# Interface mutations in a minibinder against ATP synthase subunit delta

The target is bacterial ATP synthase subunit delta.

Target sequence: MSTLRASNRYAKALLDLARERQALDVIKSNCDSLLSVLKESRDFRVFLKSPVIKPEQKLKTLENVFAAQLDPLMNLFLSLLVKHGREAHLEDVLEKYTSLYLAEKKVVRARVASASILNPEQVNQLLDLLKSPETSDVQLEQVVDENLIGGFVLRVEDRQIDASVSSALSKLEREFDKNLYIADF

Starting minibinder sequence: SEEVDEFIEEFIFELFERMRDFEEKHGDKGARDVAAELLDEYITHVEGGGDPSIKDELLNQFDAFLAANA

Here is the predicted structure of the unmutated complex.
């Protein structure tokens, strides 16, 4: 089992629990706080990965630092991760929860690379393509890549495109069939 | 496989619900340690190709533990 697949299991379970407890937003806020510490503190990352710190000490330390700041569901979740020996994967789990949370809120994230800056009409066409009745928002990052010959390369994060968006992208690809390249469907 | 992942996800959910409900009334009393052991047993079993219905037996063991410590 890959570490990514194991992290997905925990993240999906946490999302389901948060949804049932009407705590999706609170747990997302907790994820943001923990991710901030994970990204800013090498000592915290080393602490989580340490094979010599006993689980009970890891739990005591996590409780002392975070328990008052985190929802009880998140604290229970952290305890289970440490007791099961999966605490080294915490960052991956929190990042996956964030991706699942955005999908639950119907937010699509995408990146477009093009040879020159897209004009507003081209941007609106891409946004309209990615919108659907099941999409509440589209977060599009634009990147200029002068190495592209023409057209654009569109990457949609986390493969959370439904069949209708995928079909629309295929139609667009056929309409630009000489100059269009779409990566990572 | 995706089916194995779904079985494991469901088992984690079932353990958490029981742990949460129990700890609200009684505190931990070792429930987290037992849940972690059962989770490891379930993952090992289903990833080894075992029948996922063992979930019912493991949850019954957990429920018996919780009842004895209520």
């Amino acid at each position: 089992m890959s570490t990514l697949r194991a992290s997905n299991r925990y993240a999906k379970a946490l999302l389901d629990l948060a949804r049932e407890r009407q705590a999706l937003d609170v747990i997302k806020s907790n994820c943001d706080s923990l991710l901030s510490v994970l990204k800013e503190s090498r000592d915290f990352r080393v602490f989580l990965k340490s094979p010599v710190i006993k689980p009970e000490q890891k739990l005591k330390t996590l409780e002392n630092v975070f328990a008052a700041q985190l929802d009880p569901l998140m604290n229970l979740f952290l305890s289970l991760l440490v007791k099961h020996g999966r605490e080294a994967h915490l960052e991956d789990v929190l990042e996956k929860y964030t991706s699942l949370y955005l999908a639950e809120k119907k937010v699509v994230r995408a990146r477009v690379a093009s040879a020159s800056i897209l004009n507003p009409e081209q941007v609106n066409q891409l946004l309209d393509l990615l919108k659907s009745p099941e999409t509440s928002d589209v977060q599009l990052e634009q990147v200029v890549d002068e190495n592209l010959i023409g057209g654009f390369v569109l990457r949609v994060e986390d493969r959370q495109i439904d069949a209708s968006v995928s079909s629309a992208l295929s139609k667009l690809e056929r309409e630009f069939d000489k100059n269009l390249y779409i990566a990572d469907f | 496989s995706e089916e194995v992942d779904e079985f494991i996800e469901e088992f984690i959910f079932e353990l958490f619900e029981r742990m949460r409900d129990f700890e609200e009334k009684h505190g931990d009393k070792g429930a987290r340690d037992v849940a972690a052991e059962l989770l490891d047993e379930y993952i090992t079993h289903v990833e080894g190709g075992g029948d996922p219905s063992i979930k019912d037996e493991l949850l019954n063991q957990f429920d018996a533990f919780l009842a004895a410590n209520a």

All structures and binding outcomes described here are computed predictions, and none has been tested by experiment.

## The rim facing target Arg5, Arg9, Lys12 and Lys83

The first step mutates aspartate 5 to arginine in helix 1 of the binder, and is predicted to be strongly affinity-reducing. In the starting design, Asp5 rests against target Arg5 and forms salt bridges with target Arg5 and Arg9. The variant cannot be placed on the target with confidence. Reversing the charge probably turns attraction to these arginines into repulsion, and the starting design remains the running best.

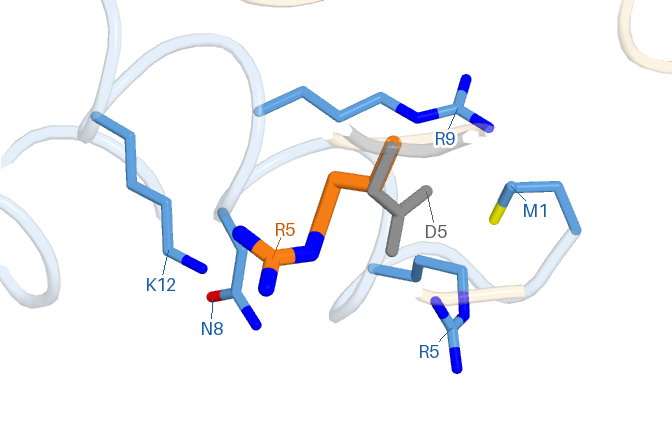
Binder aspartate 5 (gray) to arginine (orange), with the variant laid onto the earlier pose and target Arg5, Arg9 and their neighbours in blue. In every panel, a dashed line is a polar contact in that particular model; the text counts only contacts that most of the models share.

With glutamate 9 to tryptophan, one turn along the same helix, the binder is expected to hold the target far less firmly. Binder Glu9 lies against target Arg9 and Lys12 and pairs with the charge of the lysine, whereas the tryptophan variant has no reliable bound arrangement. The salt bridge is removed, but the likelier difficulty is fitting a large, rigid ring so close to the target helix. The mutation is dropped.

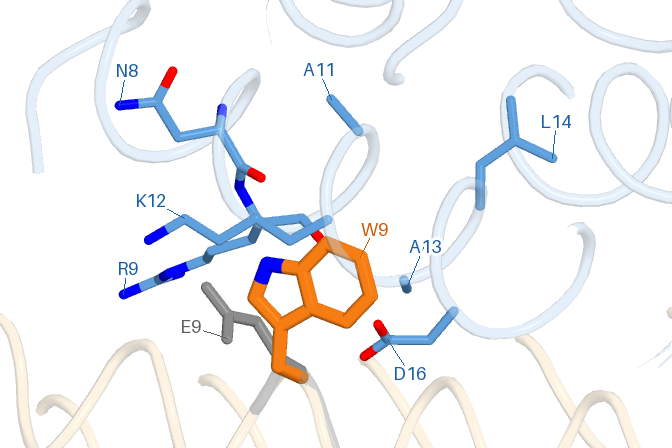
Binder glutamate 9 to tryptophan, superimposed on the earlier pose beside target Arg9, Lys12, Ala13 and Asp16.

Against the running best, aspartate 33 to methionine in helix 2 is predicted to make a much poorer binder. Binder Asp33 touches target Lys83 and forms a salt bridge with it; with methionine, the placement of the binder becomes uncertain. An uncharged side chain cannot balance the lysine, which suggests that this ion pair helps to position helix 2. Asp33 is retained.

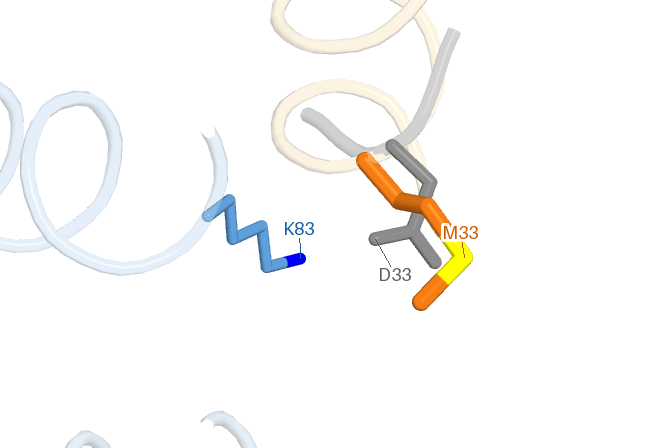
Binder aspartate 33 to methionine, shown with target Lys83.

The prediction for glutamate 47 to tryptophan, further along helix 2, is a large reduction in affinity. Binder Glu47 forms a salt bridge with target Arg9, the arginine that binder Asp5 also engages from helix 1. No dependable pose emerges for the variant, so the loss of charge cannot be separated from the added bulk as a cause. The running best is unchanged.

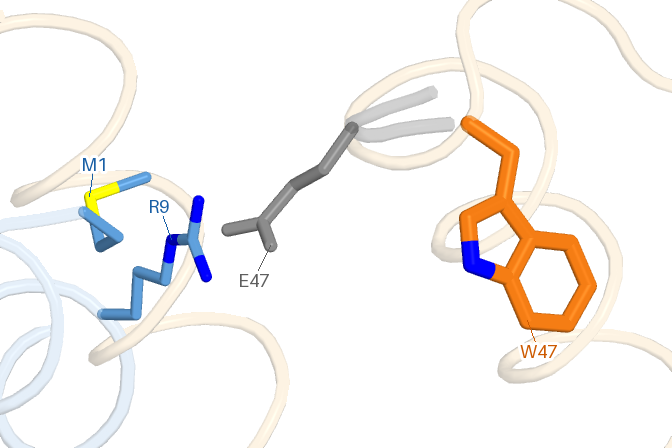
Binder glutamate 47 to tryptophan, overlaid on the earlier pose near target Met1 and Arg9.

With aspartate 5 to tyrosine, the modelled binder holds the target much less firmly. Tyrosine cannot reproduce the salt bridges to target Arg5 and Arg9, and the complex is again poorly defined. Because a neutral replacement fares badly as well as a positive one, the negative charge itself appears to matter here. The binder keeps Asp5.

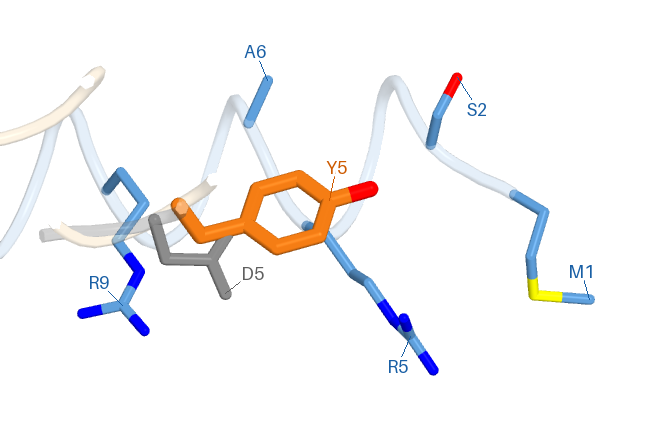
Binder aspartate 5 to tyrosine, among target Met1, Ser2, Arg5, Ala6 and Arg9.

## The surfaces around target His84 and Asp16

Relative to the running best, isoleucine 43 to glutamate in helix 2 is predicted to give a better binder. Binder Ile43 only grazes target Arg9 and His84. Glu43 settles against His84, forms a hydrogen bond with it and makes a salt bridge with target Arg86. A carboxylate plausibly suits this polar, basic patch better than a hydrocarbon that hardly reaches it. The variant becomes the running best.

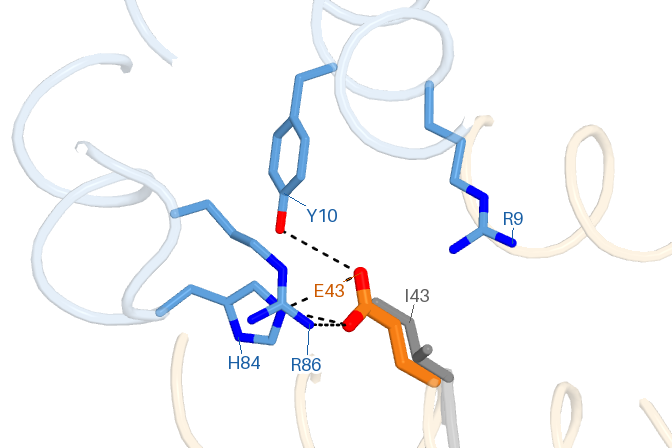
Binder isoleucine 43 to glutamate, facing target Arg9, Tyr10, His84 and Arg86.

The next step, phenylalanine 13 to tyrosine in helix 1, is computed to be roughly affinity-neutral. Either ring lies against target Asp16 and Leu17, and the tyrosine hydroxyl adds a hydrogen bond to target Glu20. Such a bond may bring little net benefit when both partners could otherwise bond to water. The running best keeps Phe13.

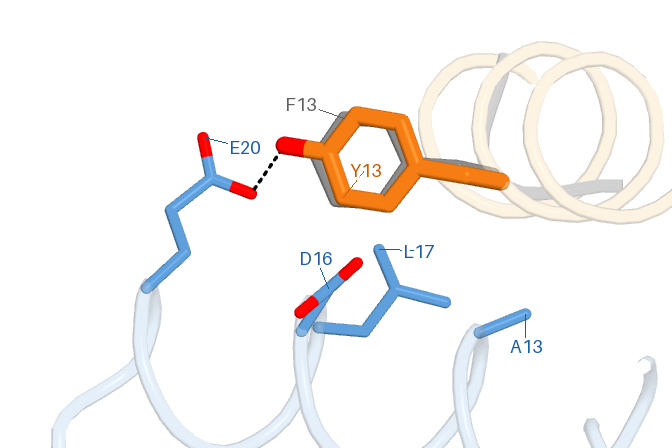
Binder phenylalanine 13 to tyrosine, next to target Ala13, Asp16, Leu17 and Glu20.

With alanine 36 to tyrosine in helix 2, the binder's predicted hold on the target is far weaker. Binder Ala36 sits against target Lys83, and the tyrosine reaches target His84 as well. Elsewhere, binder Asp33 loses its packing against Lys83 and binder Arg20 loses a salt bridge to target Glu20, although binder Asp21 gains one to target Arg21. These scattered changes suggest that the ring is too large for the site and shifts the binder as a whole. Ala36 stays.

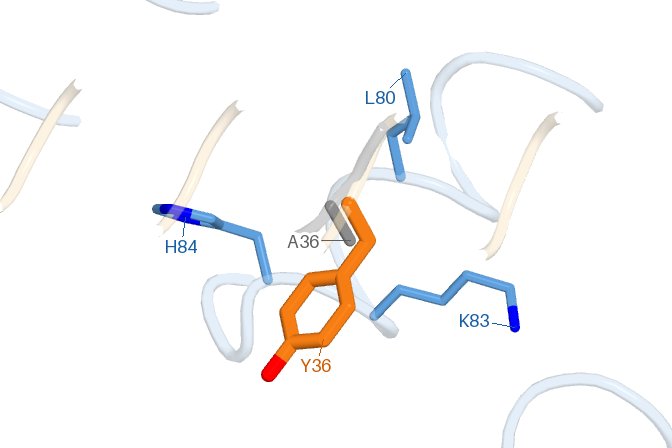
Binder alanine 36 to tyrosine, alongside target Leu80, Lys83 and His84.

## The target helix from Arg9 to Ala13

Compared with the running best, glutamate 9 to serine is predicted to yield a far better binder. Ser9 gives up the salt bridge to target Lys12 but still touches that residue and target Arg9, and it forms hydrogen bonds to the target backbone at Arg9 and Ala13. A small hydroxyl-bearing side chain seems to fit where the helices approach closely, an interpretation that also accounts for the result with tryptophan. Ser9 is carried forward with Glu43.

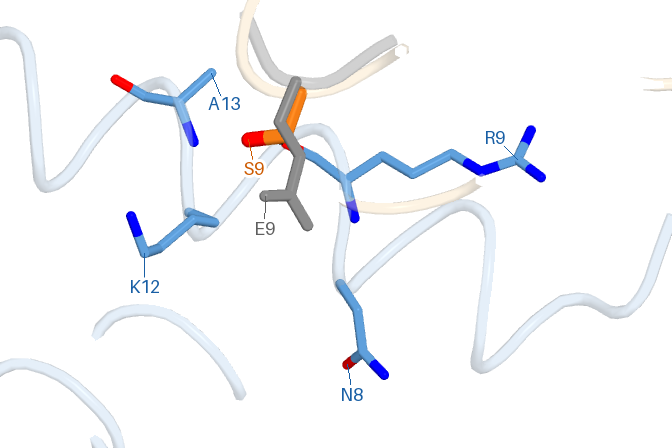
Binder glutamate 9 to serine, set against target Asn8, Arg9, Lys12 and Ala13.

Mutating the new serine 9 to aspartate is classed by the prediction as strongly affinity-reducing. Asp9 still touches target Lys12, but the backbone hydrogen bonds and the packing against target Arg9 disappear. Unlike serine, a charged aspartate cannot donate a hydrogen bond, and it is costly to strip of water. This position therefore appears to prefer a small, neutral polar group despite the basic residues nearby, and Ser9 is kept.

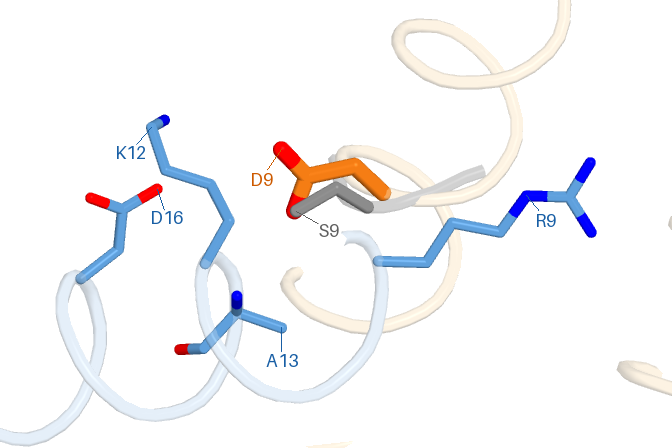
Binder serine 9 to aspartate, with target Arg9, Lys12, Ala13 and Asp16.

## The edge at target Glu20 and Arg21

With glutamate 17 to arginine in helix 1, the binder is expected to hold the target about as firmly as before. Binder Glu17 lies near the like charge of target Glu20, whereas Arg17 contacts that glutamate and forms a salt bridge. The contacts alone do not explain the lack of benefit, though water may screen charges at this edge. The mutation is not adopted.

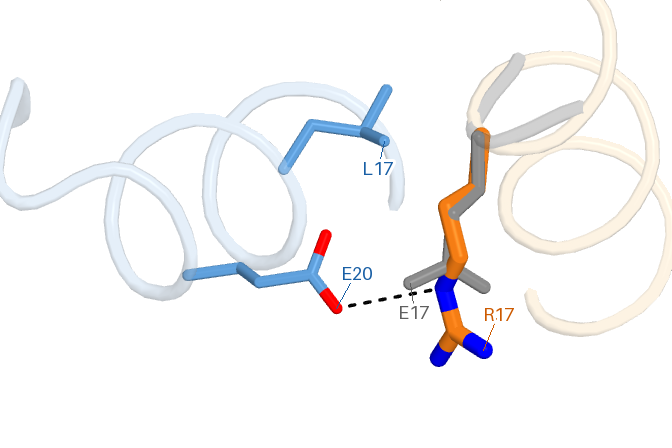
Binder glutamate 17 to arginine, near target Leu17 and Glu20.

Against the running best, arginine 20 to phenylalanine, a turn further on, leaves predicted binding essentially unchanged. Binder Arg20 rests on target Arg21 despite their shared positive charge. Phenylalanine keeps that contact without the repulsion and extends to target Pro72, Leu73 and Leu76. The broader nonpolar contact brings no evident advantage, so the position seems tolerant, and Arg20 remains.

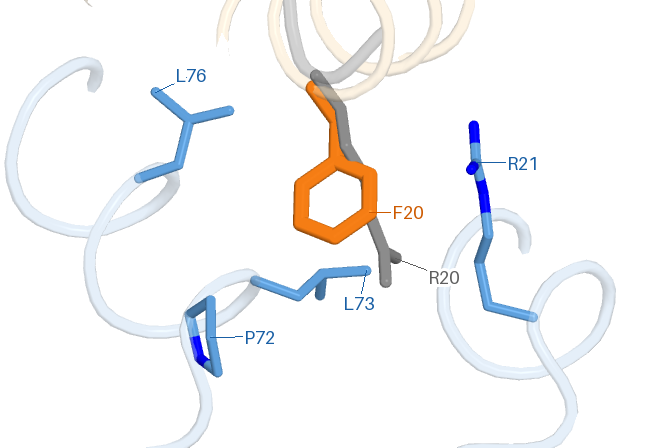
Binder arginine 20 to phenylalanine, beside target Arg21, Pro72, Leu73 and Leu76.

## The groove between the target helices

The computed effect of phenylalanine 16 to aspartate, also in helix 1, is a large loss of affinity. Binder Phe16 nestles among target Leu17, Leu76 and Phe77. Aspartate still touches the leucines but no longer reaches Phe77. It probably pays a heavy price for placing a charge among side chains that offer no polar partner, and the variant is set aside.

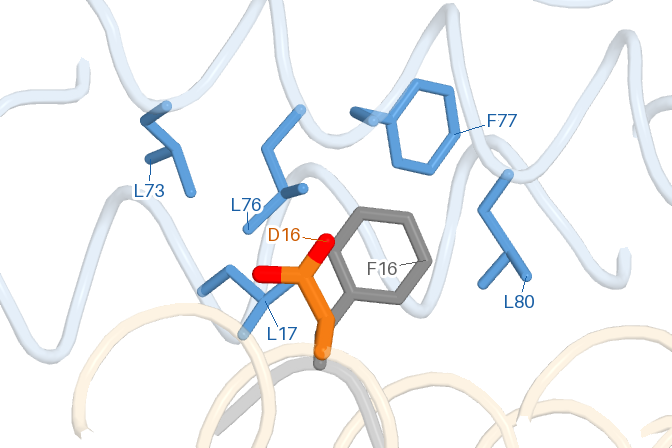
Binder phenylalanine 16 to aspartate, surrounded by target Leu17, Leu73, Leu76, Phe77 and Leu80.

With phenylalanine 16 to leucine, the binder is predicted to hold the target more firmly. Leu16 preserves the contacts with target Leu17, Leu76 and Phe77 and adds target Leu80. In addition, binder Phe13 now meets target Ala13, and binder Leu39 meets target Leu80. The smaller hydrophobic side chain may let both binder helices seat more closely. This variant becomes the running best.

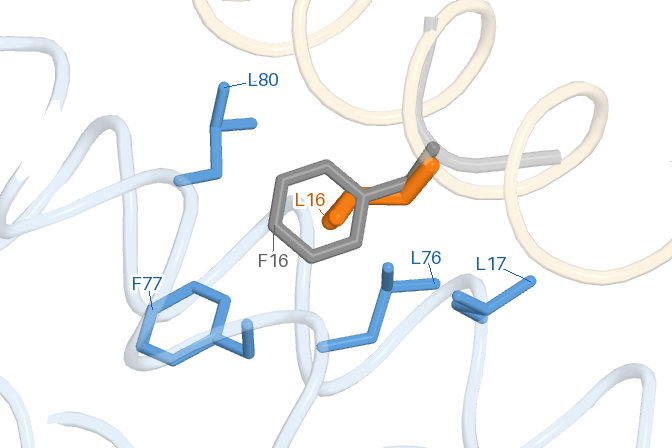
Binder phenylalanine 16 to leucine, amid target Leu17, Leu76, Phe77 and Leu80.

Set against that design, isoleucine 12 to glutamate in helix 1 is predicted to produce a far poorer binder. Binder Ile12 covers target Arg9, Tyr10 and Ala13, and its replacement leaves no trustworthy model of the complex. Although an arginine is close by, the tyrosine ring and alanine methyl group probably call for a nonpolar partner. Ile12 is retained.

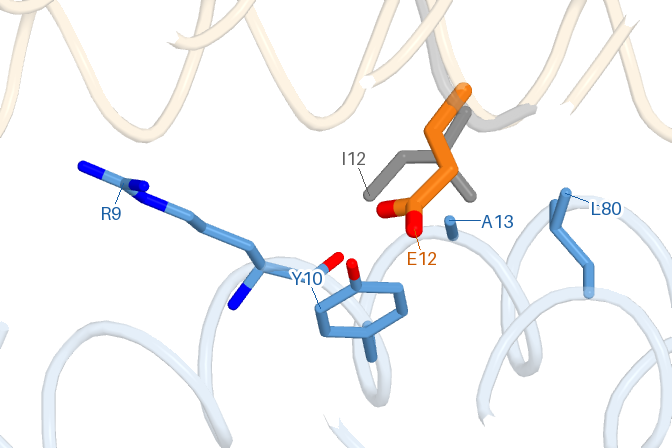
Binder isoleucine 12 to glutamate, placed on the earlier pose with target Arg9, Tyr10, Ala13 and Leu80.

## The interface as a whole

The best design of the series combines glutamate 9 to serine, phenylalanine 16 to leucine and isoleucine 43 to glutamate. It is predicted to bind far better than the starting design, and its interface is modelled with confidence.

Final minibinder sequence: SEEVDEFISEFIFELLERMRDFEEKHGDKGARDVAAELLDEYETHVEGGGDPSIKDELLNQFDAFLAANA

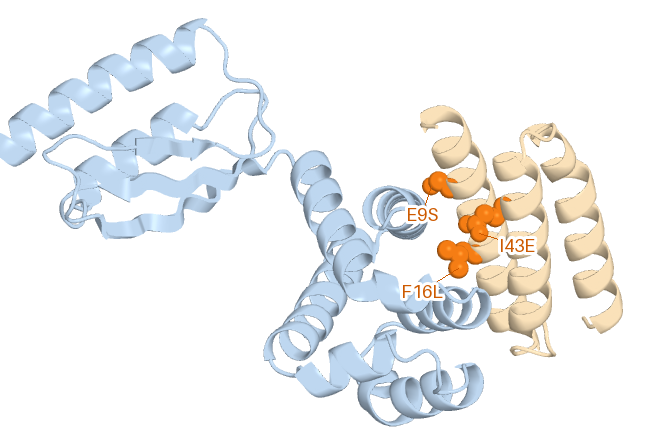
The whole final complex, with the target in pale blue, the binder in pale orange and the side chains that differ from the start as orange spheres.

The predictions favor a closely fitted hydrophobic centre bordered by acidic residues. In the centre, binder Ile12 covers target Tyr10 and Ala13, while binder position 16 fills the groove lined by target Leu17, Leu76, Phe77 and Leu80, where leucine is preferred to phenylalanine. At the border, the favored arrangement pairs binder Asp5 with target Arg5 and Arg9, binder Asp33 with target Lys83, and binder Glu47 with target Arg9. Binder Glu43 joins this network, engaging target Arg9, His84 and Arg86 in the final model.

Where the chains approach closely, the predictions favor small side chains: serine at binder position 9 to bond with the target backbone, and alanine at position 36. Binder positions 13, 17 and 20 accept the substitutions tried, but their extra contacts bring no clear predicted gain. The changes to avoid are bulky rings at binder positions 9 and 36, acidic side chains at positions 9, 12 and 16, and replacement of the carboxylates at positions 5, 33 and 47 with larger neutral or positive groups.